# Fitting an antibody to a DUF1330 domain-containing protein

How do you hold on to a surface that mixes charge, exposed backbone and hydrophobic side chains? This site on a DUF1330 domain-containing protein offers an acidic loop, strands bearing both kinds of charge, and a partly nonpolar helix. Covering any polar group displaces water, and the binder has to repay that cost.

Every structure and binding effect we discuss is predicted by computer, and none is measured in a laboratory.

Here is the target: MSKAYWVSCYREISDPKKYASYIQLAIPAIAAGGGVFLARDVAAYAYEDGQQDRTIIIEFPDLESARATHDGEAYAAALEALGDGAVRDIRLVGGVSQA

And here is our starting antibody Fv: VH: EVKLVESGGGLVKPGGSLKLSCAASGFLFKNYRISWVRQTADKRLEWVASISSGGRSHYSGSVKGRFTISRDIARNILYLQMSSLRSEDTAMYYCARLTGTFPDSDYWGQGTLVTVSA VL: DVVVTQTPLSLPVSLGDQASISCRSSQSFNYLLFWFDFEWYLQKPGQSPKLLIYKVSNRYSGVPDRFSGSGSGTDFTLKISRVEAEDLGVYYCFQSLGDPYTFGGGTKLEIK

Predicted complex (target, then binder):
């Protein structure tokens, strides 16, 4: 079973209070789904169409657990708190198989 | 090498207009939040405006409605269009990349002086 | 608006003294720690401000270890363990966590 990755690239945070509320709910929801943060910071460098904004990489045991976490009830509450407070590019992707 | 160079400062009468420019080399404005910061004669620093990497502008309350931050992505130039200038706008204006997220991320220009006086 | 209040306004010291500068924010930032660009700058005469401390407590490249930053919530402190002549100038704190971004009013570090 290959690990999977939730990659979140922030494009804008227009409401820091809504974002703070989102984080408070999202972190426990992600942990409950088996997610482990590998990166969680503003990008140190940005190239081409990249932006120096918050960039998150979360490792999950498999793609099914990542998707179940995103689509689950606990994370839905986090999304409700976020509302229109941020714009993000979120992708779930399978890891490279190790030979 | 990262370098920021401001220009366009000068003497202007109250109610007048002035456009500042900041030319950047060593990085692209489209990738970073860039700010205008001003310093008055009493050495107080005041953030004036920022433009995010995505092009969203933010302004301090003291300049909102009078100043416009913009950029020319192709030429890598940042602008500050100043209108309805007041004596309180007299300051040294700096162009800066203020995101201190990593040890070598902070860059300031040398400033351009704006004087608003009759 | 987020307001940052910096104290003291003037800080006379003898060389070798410890110095301490405080900033207080009108808004708590506990939930935004990964967001935290709470910074300290030093401006020497005739120069642009230069970054000393970023993310509350991290020293910028080339900053001596006698400088340290700390804080959380609303209260932030810059300490200089032993002041040297090259440390003289005006210190500013800066927050970019709330809108608008704000500088502290400045602290002039000067010899008694």
């Amino acid at each position: 079973m290959s690990k999977a990755y939730w990659v979140s690239c922030y494009r804008e945070i227009s409401d820091p209070k809504k974002y703070a509320s989102y984080i408070q709910l999202a972190i426990p929801a992600i942990a409950a789904g088996g997610g482990v943060f590998l990166a969680r910071d503003v990008a140190a460098y940005a190239y081409e169409d990249g932006q120096q904004d918050r960039t998150i990489i979360i490792e999950f045991p498999d793609l099914e657990s990542a998707r179940a976490t995103h689509d689950g009830e606990a994370y839905a509450a986090a999304l409700e708190a976020l509302g229109d407070g941020a714009v993000r590019d979120i992708r779930l992707v399978g890891g490279v198989s190790q030979a | 090498e990262v370098k920021l160079v401001e220009s366009g400062g000068g003497l202007v009468k109250p109610g007048g207009s002035l456009k500042l420019s900041c030319a950047a080399s060593g990085f692209l404005f489209k990738n970073y939040r860039i700010s205008w910061v001003r310093q008055t004669a009493d050495k107080r620093l005041e953030w004036v405006a920022s433009i995010s990497s995505g092009g969203r502008s933010h302004y301090s309350g003291s300049v909102k409605g009078r100043f416009t931050i913009s950029r020319d992505i192709a030429r890598n130039i940042l602008y500050l269009q100043m209108s309805s200038l007041r004596s309180e706008d007299t300051a040294m204006y700096y162009c800066a990349r203020l995101t201190g997220t990593f040890p070598d991320s902070d860059y300031w220009g040398q400033g351009t002086l704006v004087t608003v006086s009759a | 608006d987020v307001v940052v209040t910096q104290t003291p306004l003037s800080l006379p010291v003898s060389l070798g003294d410890q110095a301490s500068i405080s900033c207080r924010s009108s808004q708590s930032f506990n939930y935004l720690l990964f967001w935290f660009d709470f910074e300290w700058y030093l401006q020497k005469p005739g120069q642009s401000p230069k970054l000393l401390i970023y993310k509350v407590s991290n020293r910028y490249s080339g900053v001596p270890d006698r400088f340290s930053g700390s804080g959380s919530g609303t209260d932030f402190t810059l300490k200089i363990s032993r002041v040297e002549a090259e440390d003289l100038g005006v210190y500013y704190c800066f927050q970019s966590l709330g809108d608008p971004y704000t500088f502290g009013g400045g602290t002039k570090l000067e010899i008694k």

Numbering runs sequentially along each chain. Antibody residues are called heavy or light, and each variant is built on and compared with the best so far, the working design.

## Heavy Ser53→Phe, light Leu97→Val

This pair is expected to reduce affinity. Heavy Ser53 hydrogen-bonds to target Gln51 and Asp53, while light Leu97 only grazes target Pro16. The variant has no reliable pose, but a bulky ring without a hydroxyl seems a poor match for those polar partners.

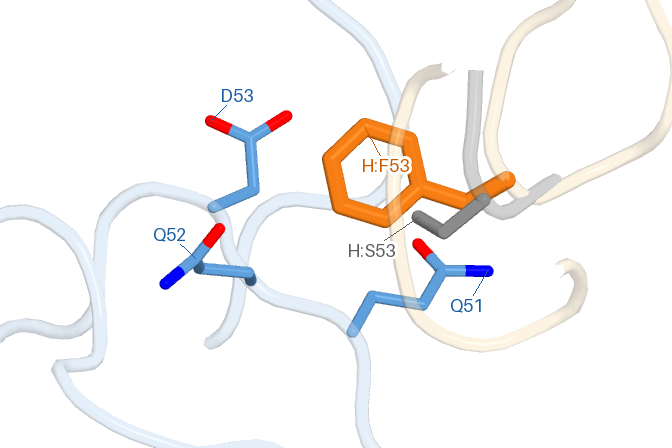
Heavy Ser53→Phe by target Gln51, Gln52 and Asp53, with the old side chain gray, the new one orange and target residues blue. Only one of the repeated predictions is pictured each time, with dashes for its possible hydrogen bonds; the text counts only contacts that most of the models share.

## Heavy Thr101→Ile, heavy Asp104→Val

The predicted effect is negative. Heavy Thr101 rests on target Val42, and heavy Asp104 has no steady partner. Both positions become more hydrophobic, but with no dependable model of the complex, the contacts cannot tell us what hurts.

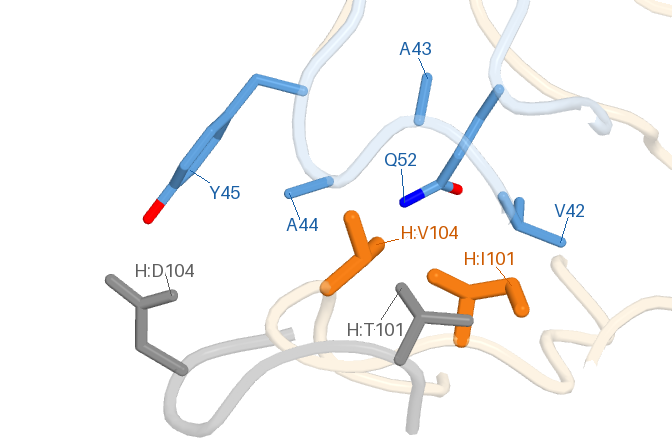
Heavy Thr101→Ile and Asp104→Val near target Val42, Ala44 and Tyr45.

## Heavy Thr101→Asn, heavy Phe102→Trp

These replacements are predicted to be tolerated, without gain. Heavy Asn101 still touches target Val42. Where phenylalanine lies on target Ala44 and Tyr45, tryptophan covers Asp41, Ala43 and Ala44 and hydrogen-bonds to the Val42 backbone. Extra contacts do not guarantee progress, and we keep the starting design.

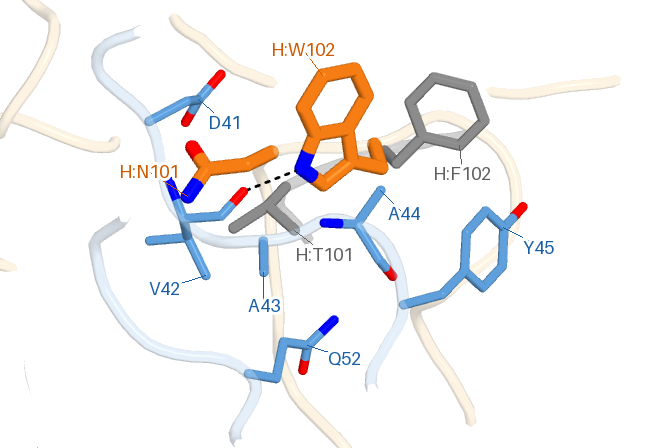
Heavy Thr101→Asn and Phe102→Trp beside target Asp41 through Tyr45.

## Heavy Asn31→Val, heavy Arg33→Lys

Here we expect reduced affinity. Heavy Asn31 hydrogen-bonds to the backbone of target Glu48 and Gly50, whereas heavy Arg33 merely brushes target Asp53. The variant cannot be placed confidently, but valine's side chain has no way to make those bonds, a plausible cause.

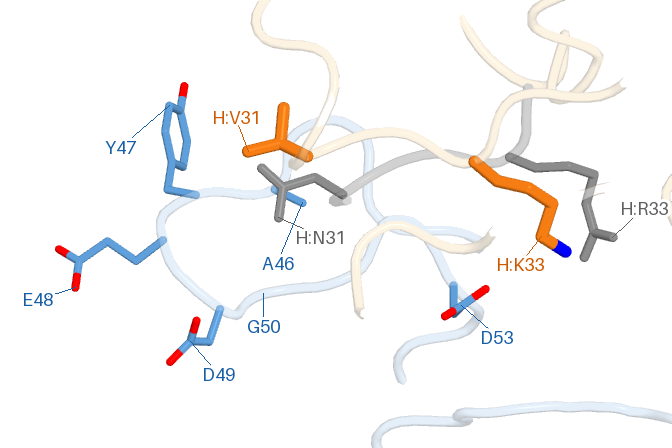
Heavy Asn31→Val and Arg33→Lys by target Glu48, Gly50 and Asp53.

## Heavy Arg56→Leu, heavy Phe102→Pro

Predicted affinity hardly moves. Heavy Leu56 lies against target Glu12 as arginine does, suggesting that positive charge is optional here. Heavy Pro102 scarcely reaches target Ala44, but heavy Asp104 now meets Tyr45, perhaps compensating. The working design stays.

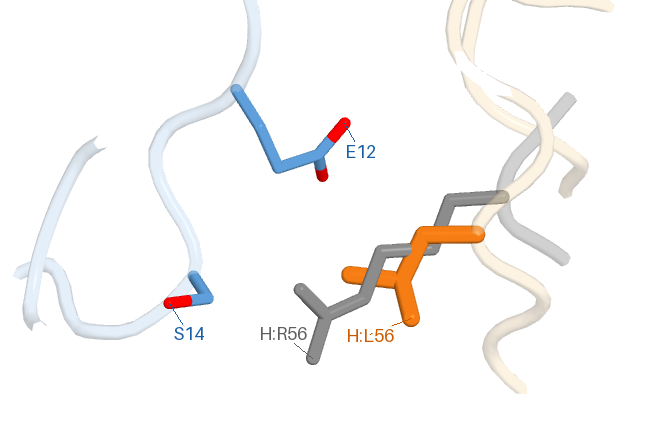
Heavy Arg56→Leu near target Glu12 and Ser14.

## Heavy Arg56→Tyr, light Pro100→Tyr

This variant is expected to enhance affinity. Heavy Tyr56 extends the packing on target Glu12 to Arg11, and light Tyr100 reaches target Ser14 and Pro16, where proline has no steady contact. Heavy Arg33 also gains a salt bridge to target Asp53, while heavy Ser52 loses its bond to Glu12. Broad rings may cover this surface better, though we cannot divide the credit. We carry both forward.

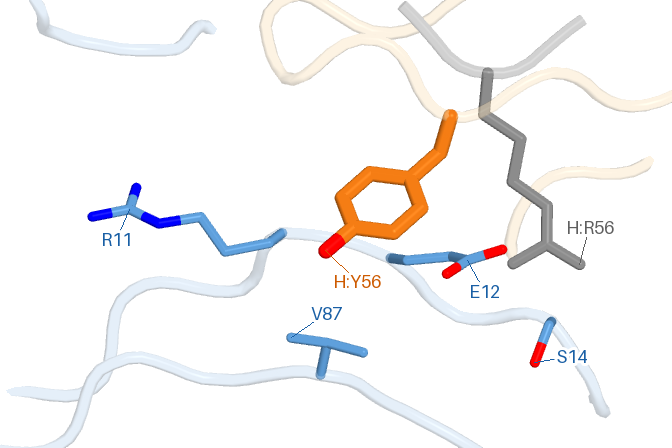
Heavy Arg56→Tyr near target Arg11, Glu12 and Val87.

## Heavy Tyr32→Asp, light Trp35→Phe

The predicted effect is roughly neutral. Heavy Asp32 gives up most of tyrosine's contact with target Gln52. Light Phe35 keeps target Tyr19 and trades Ala20 for Ile23, Arg54 and Ile56. Gains may offset losses, and neither replacement is kept.

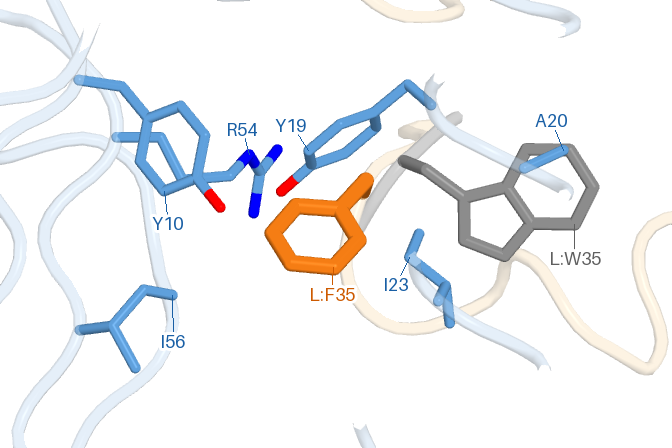
Light Trp35→Phe among target Tyr19, Ala20, Ile23, Arg54 and Ile56.

## Heavy Asn31→Leu, light Asp99→Tyr

This combination is predicted to be damaging, and its pose is uncertain. Once again, heavy position 31 loses the amide that bonds to the target backbone. But light Asp99 also hydrogen-bonds to the backbone of target Ile13, despite sitting near the like-charged Glu12, so either loss could matter.

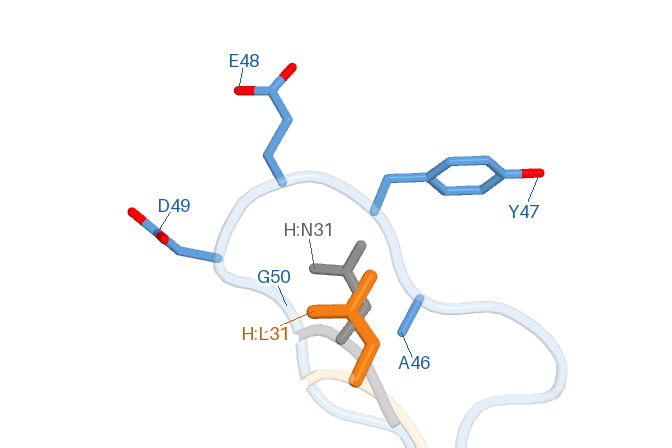
Heavy Asn31→Leu beside the target loop from Ala46 to Gly50.

## Heavy Tyr32→Phe, heavy Ser53→Asn

Affinity is expected to fall. Heavy Tyr32 and Ser53 lie against target Gln52 and Gln51, respectively, and no trustworthy pose emerges after the change. Asparagine is polar, so if position 53 is responsible here and with phenylalanine, size may be the shared problem.

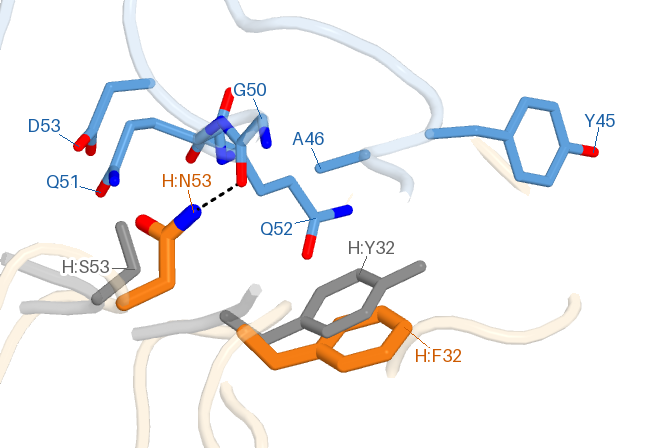
Heavy Tyr32→Phe and Ser53→Asn near target Gln51, Gln52 and Asp53.

## Heavy Tyr56→Asp, light Leu97→Gln

The predicted effect is strongly negative. Heavy Tyr56 covers target Arg11 and Glu12, and light Leu97 now rests on target Pro16. We have no reliable new pose, but aspartate would bring negative charge toward Glu12, and glutamine would make a nonpolar contact more polar.

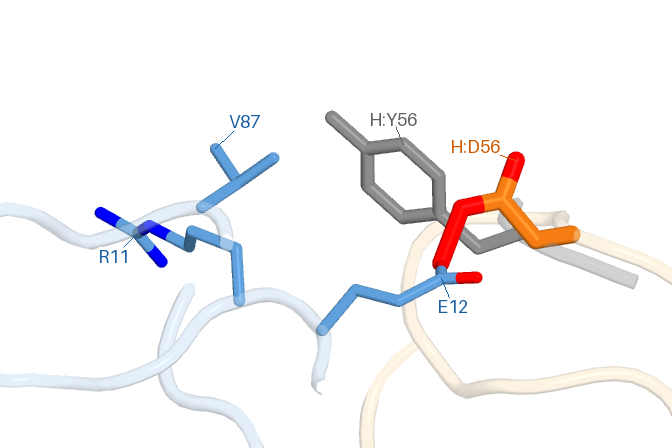
Heavy Tyr56→Asp near target Arg11, Glu12 and Val87.

## Heavy Gly54→Ile, light Gly98→Tyr

These replacements are expected to enhance affinity greatly. Both glycines make only glancing contact. Heavy Ile54 now packs against target Arg11 and Gln51, while light Tyr98 nestles among target Ile13, Pro16 and Tyr19, its backbone hydrogen-bonding to Arg54. Light Trp35 also gains a hydrogen bond to target Tyr19.

Filling empty space apparently outweighs a cost: heavy Arg33 loses its salt bridge and sits near the like-charged target Arg54. This becomes the working design.

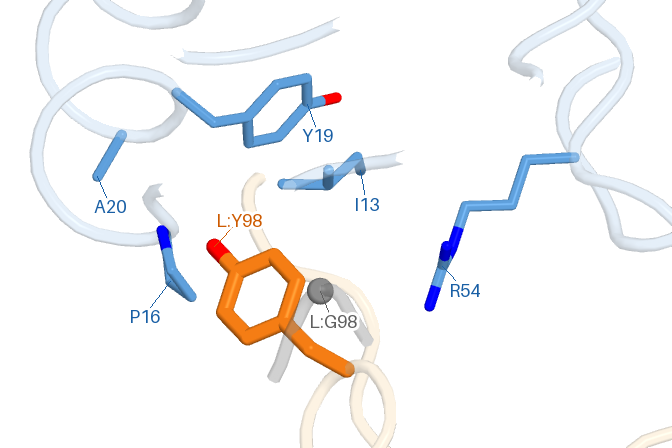
Light Gly98→Tyr among target Ile13, Pro16, Tyr19 and Arg54.

## Heavy Phe102→Ile, light Trp35→Phe

This pair is predicted to be severely damaging. Heavy Ile102 keeps the contact with target Ala44. Light Phe35 touches the same residues as tryptophan but, lacking the ring NH, loses the hydrogen bond to target Tyr19. That bond is absent from the earlier background where phenylalanine is tolerated, which may explain the difference, although isoleucine could contribute.

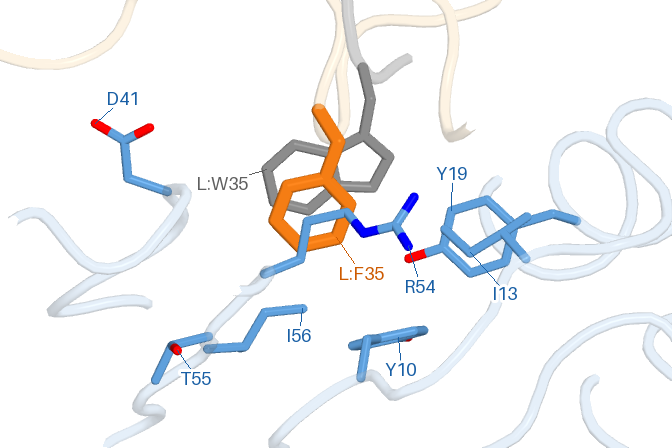
Light Trp35→Phe near target Tyr19, Asp41, Arg54 and Ile56.

## Heavy Ile54→Gly, heavy Phe102→Thr

Together these are predicted to be advantageous, and we keep both. Restoring heavy Gly54 surrenders the packing on target Arg11 and most of that on Gln51. Heavy Thr102 touches target Tyr45 as well as Ala44, so a compact polar residue may suit this spot. Since isoleucine proves dispensable, light Tyr98 looks the likelier source of the earlier large gain.

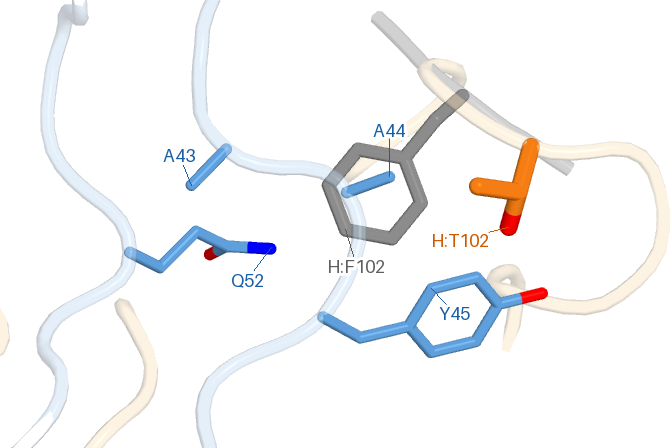
Heavy Phe102→Thr beside target Ala43, Ala44 and Tyr45.

## Light Leu97→Phe, light Tyr98→Gly

We expect a large reduction in affinity. Light Phe97 reaches target Pro16 and Lys17, where leucine currently has no steady contact. But light Gly98 only skims target Ile13 and Pro16, and the hydrogen bonds from light position 98 to Arg54 and light Trp35 to Tyr19 disappear. A ring next door does not seem to substitute for tyrosine.

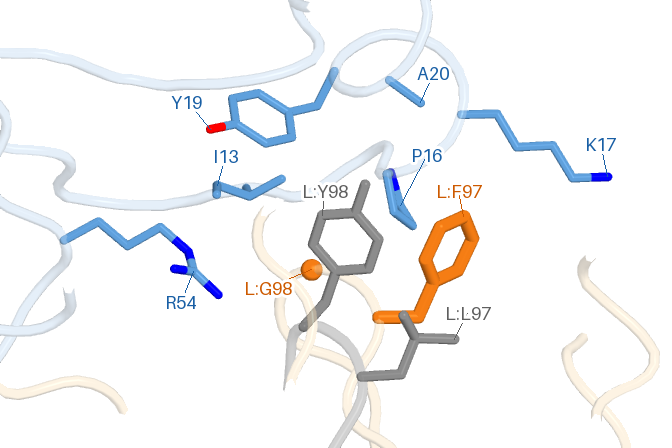
Light Leu97→Phe and Tyr98→Gly near target Ile13, Pro16, Lys17 and Tyr19.

## Light Leu33→Gly, light Tyr98→Gly

The predicted effect is negative. Light position 33 lets go of target Ile23 and Gln24, and position 98 retains only a faint touch on Ile13. Light Trp35 again loses its bond to target Tyr19, suggesting that light Tyr98 helps organize its surroundings.

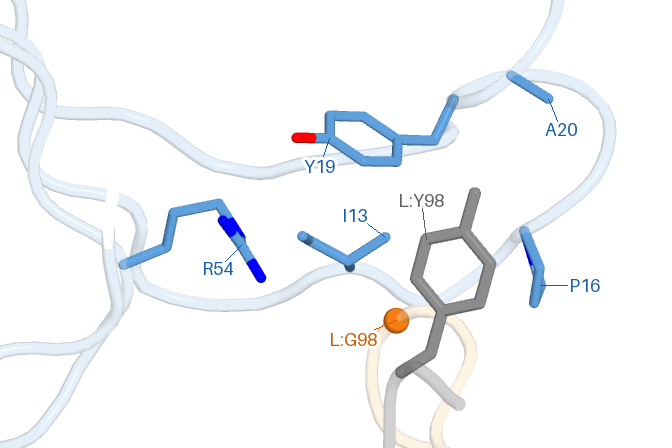
Light Tyr98→Gly near target Ile13, Pro16, Tyr19 and Arg54.

## Light Phe34→Gln, light Trp35→Ile

This variant is expected to reduce affinity sharply. Light Gln34 hydrogen-bonds to target Arg40, which phenylalanine just grazes, and through its backbone to Arg54. Light Ile35, however, loses the hydrogen bond to target Tyr19 and the packing on Arg40, Asp41 and Ile56. Light Tyr98 also loses its backbone bond. The new polar contacts apparently cannot make up for these losses.

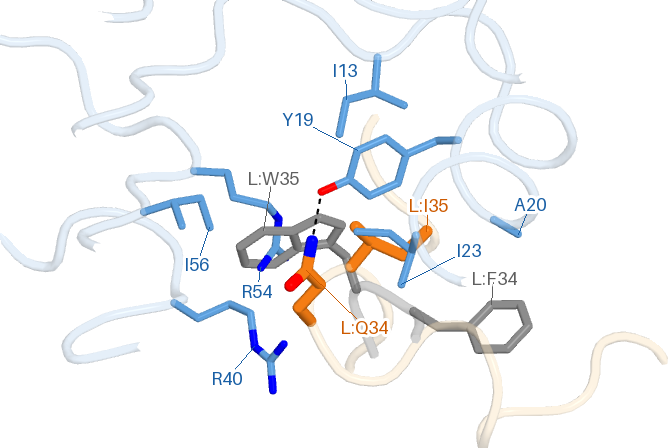
Light Phe34→Gln and Trp35→Ile among target Tyr19, Arg40, Arg54 and Ile56.

## What this target wants

The best design carries heavy Arg56→Tyr and Phe102→Thr with light Gly98→Tyr and Pro100→Tyr. It has a confidently modelled interface and is predicted to bind far better than the start.

Its sequence is: VH: EVKLVESGGGLVKPGGSLKLSCAASGFLFKNYRISWVRQTADKRLEWVASISSGGYSHYSGSVKGRFTISRDIARNILYLQMSSLRSEDTAMYYCARLTGTTPDSDYWGQGTLVTVSA VL: DVVVTQTPLSLPVSLGDQASISCRSSQSFNYLLFWFDFEWYLQKPGQSPKLLIYKVSNRYSGVPDRFSGSGSGTDFTLKISRVEAEDLGVYYCFQSLYDYYTFGGGTKLEIK

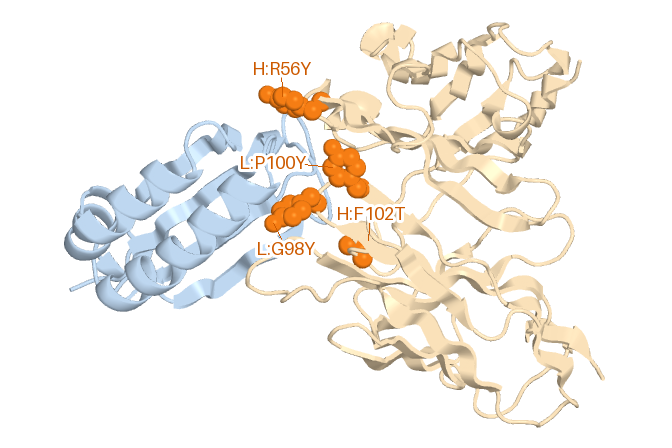
The whole final complex, with the target pale blue, the binder pale orange and side chains that differ from the start as orange spheres.

Because replacements come in pairs, each preference is an inference. Above all, the predictions favor aromatic residues around target Tyr19: light Tyr98 to fill the space by Ile13 and Pro16, and light Trp35 to combine broad packing with a hydrogen bond. Light Leu33 adds nonpolar cover on target Ile23.

Along the acidic loop, they favor heavy Asn31 for bonding to the backbone and a small serine at heavy 53. Salt bridges persist from heavy Lys30 to target Asp49 and from light Lys55 to target Asp41. Tyrosine suits heavy 56, over target Arg11 and Glu12, while heavy 102 accepts varied side chains, with threonine in the best design.

The predictions argue against hydrophobic residues at heavy 31, added bulk at heavy 53, negative charge at heavy 56, and shrinking light Trp35 or Tyr98 once both are in place.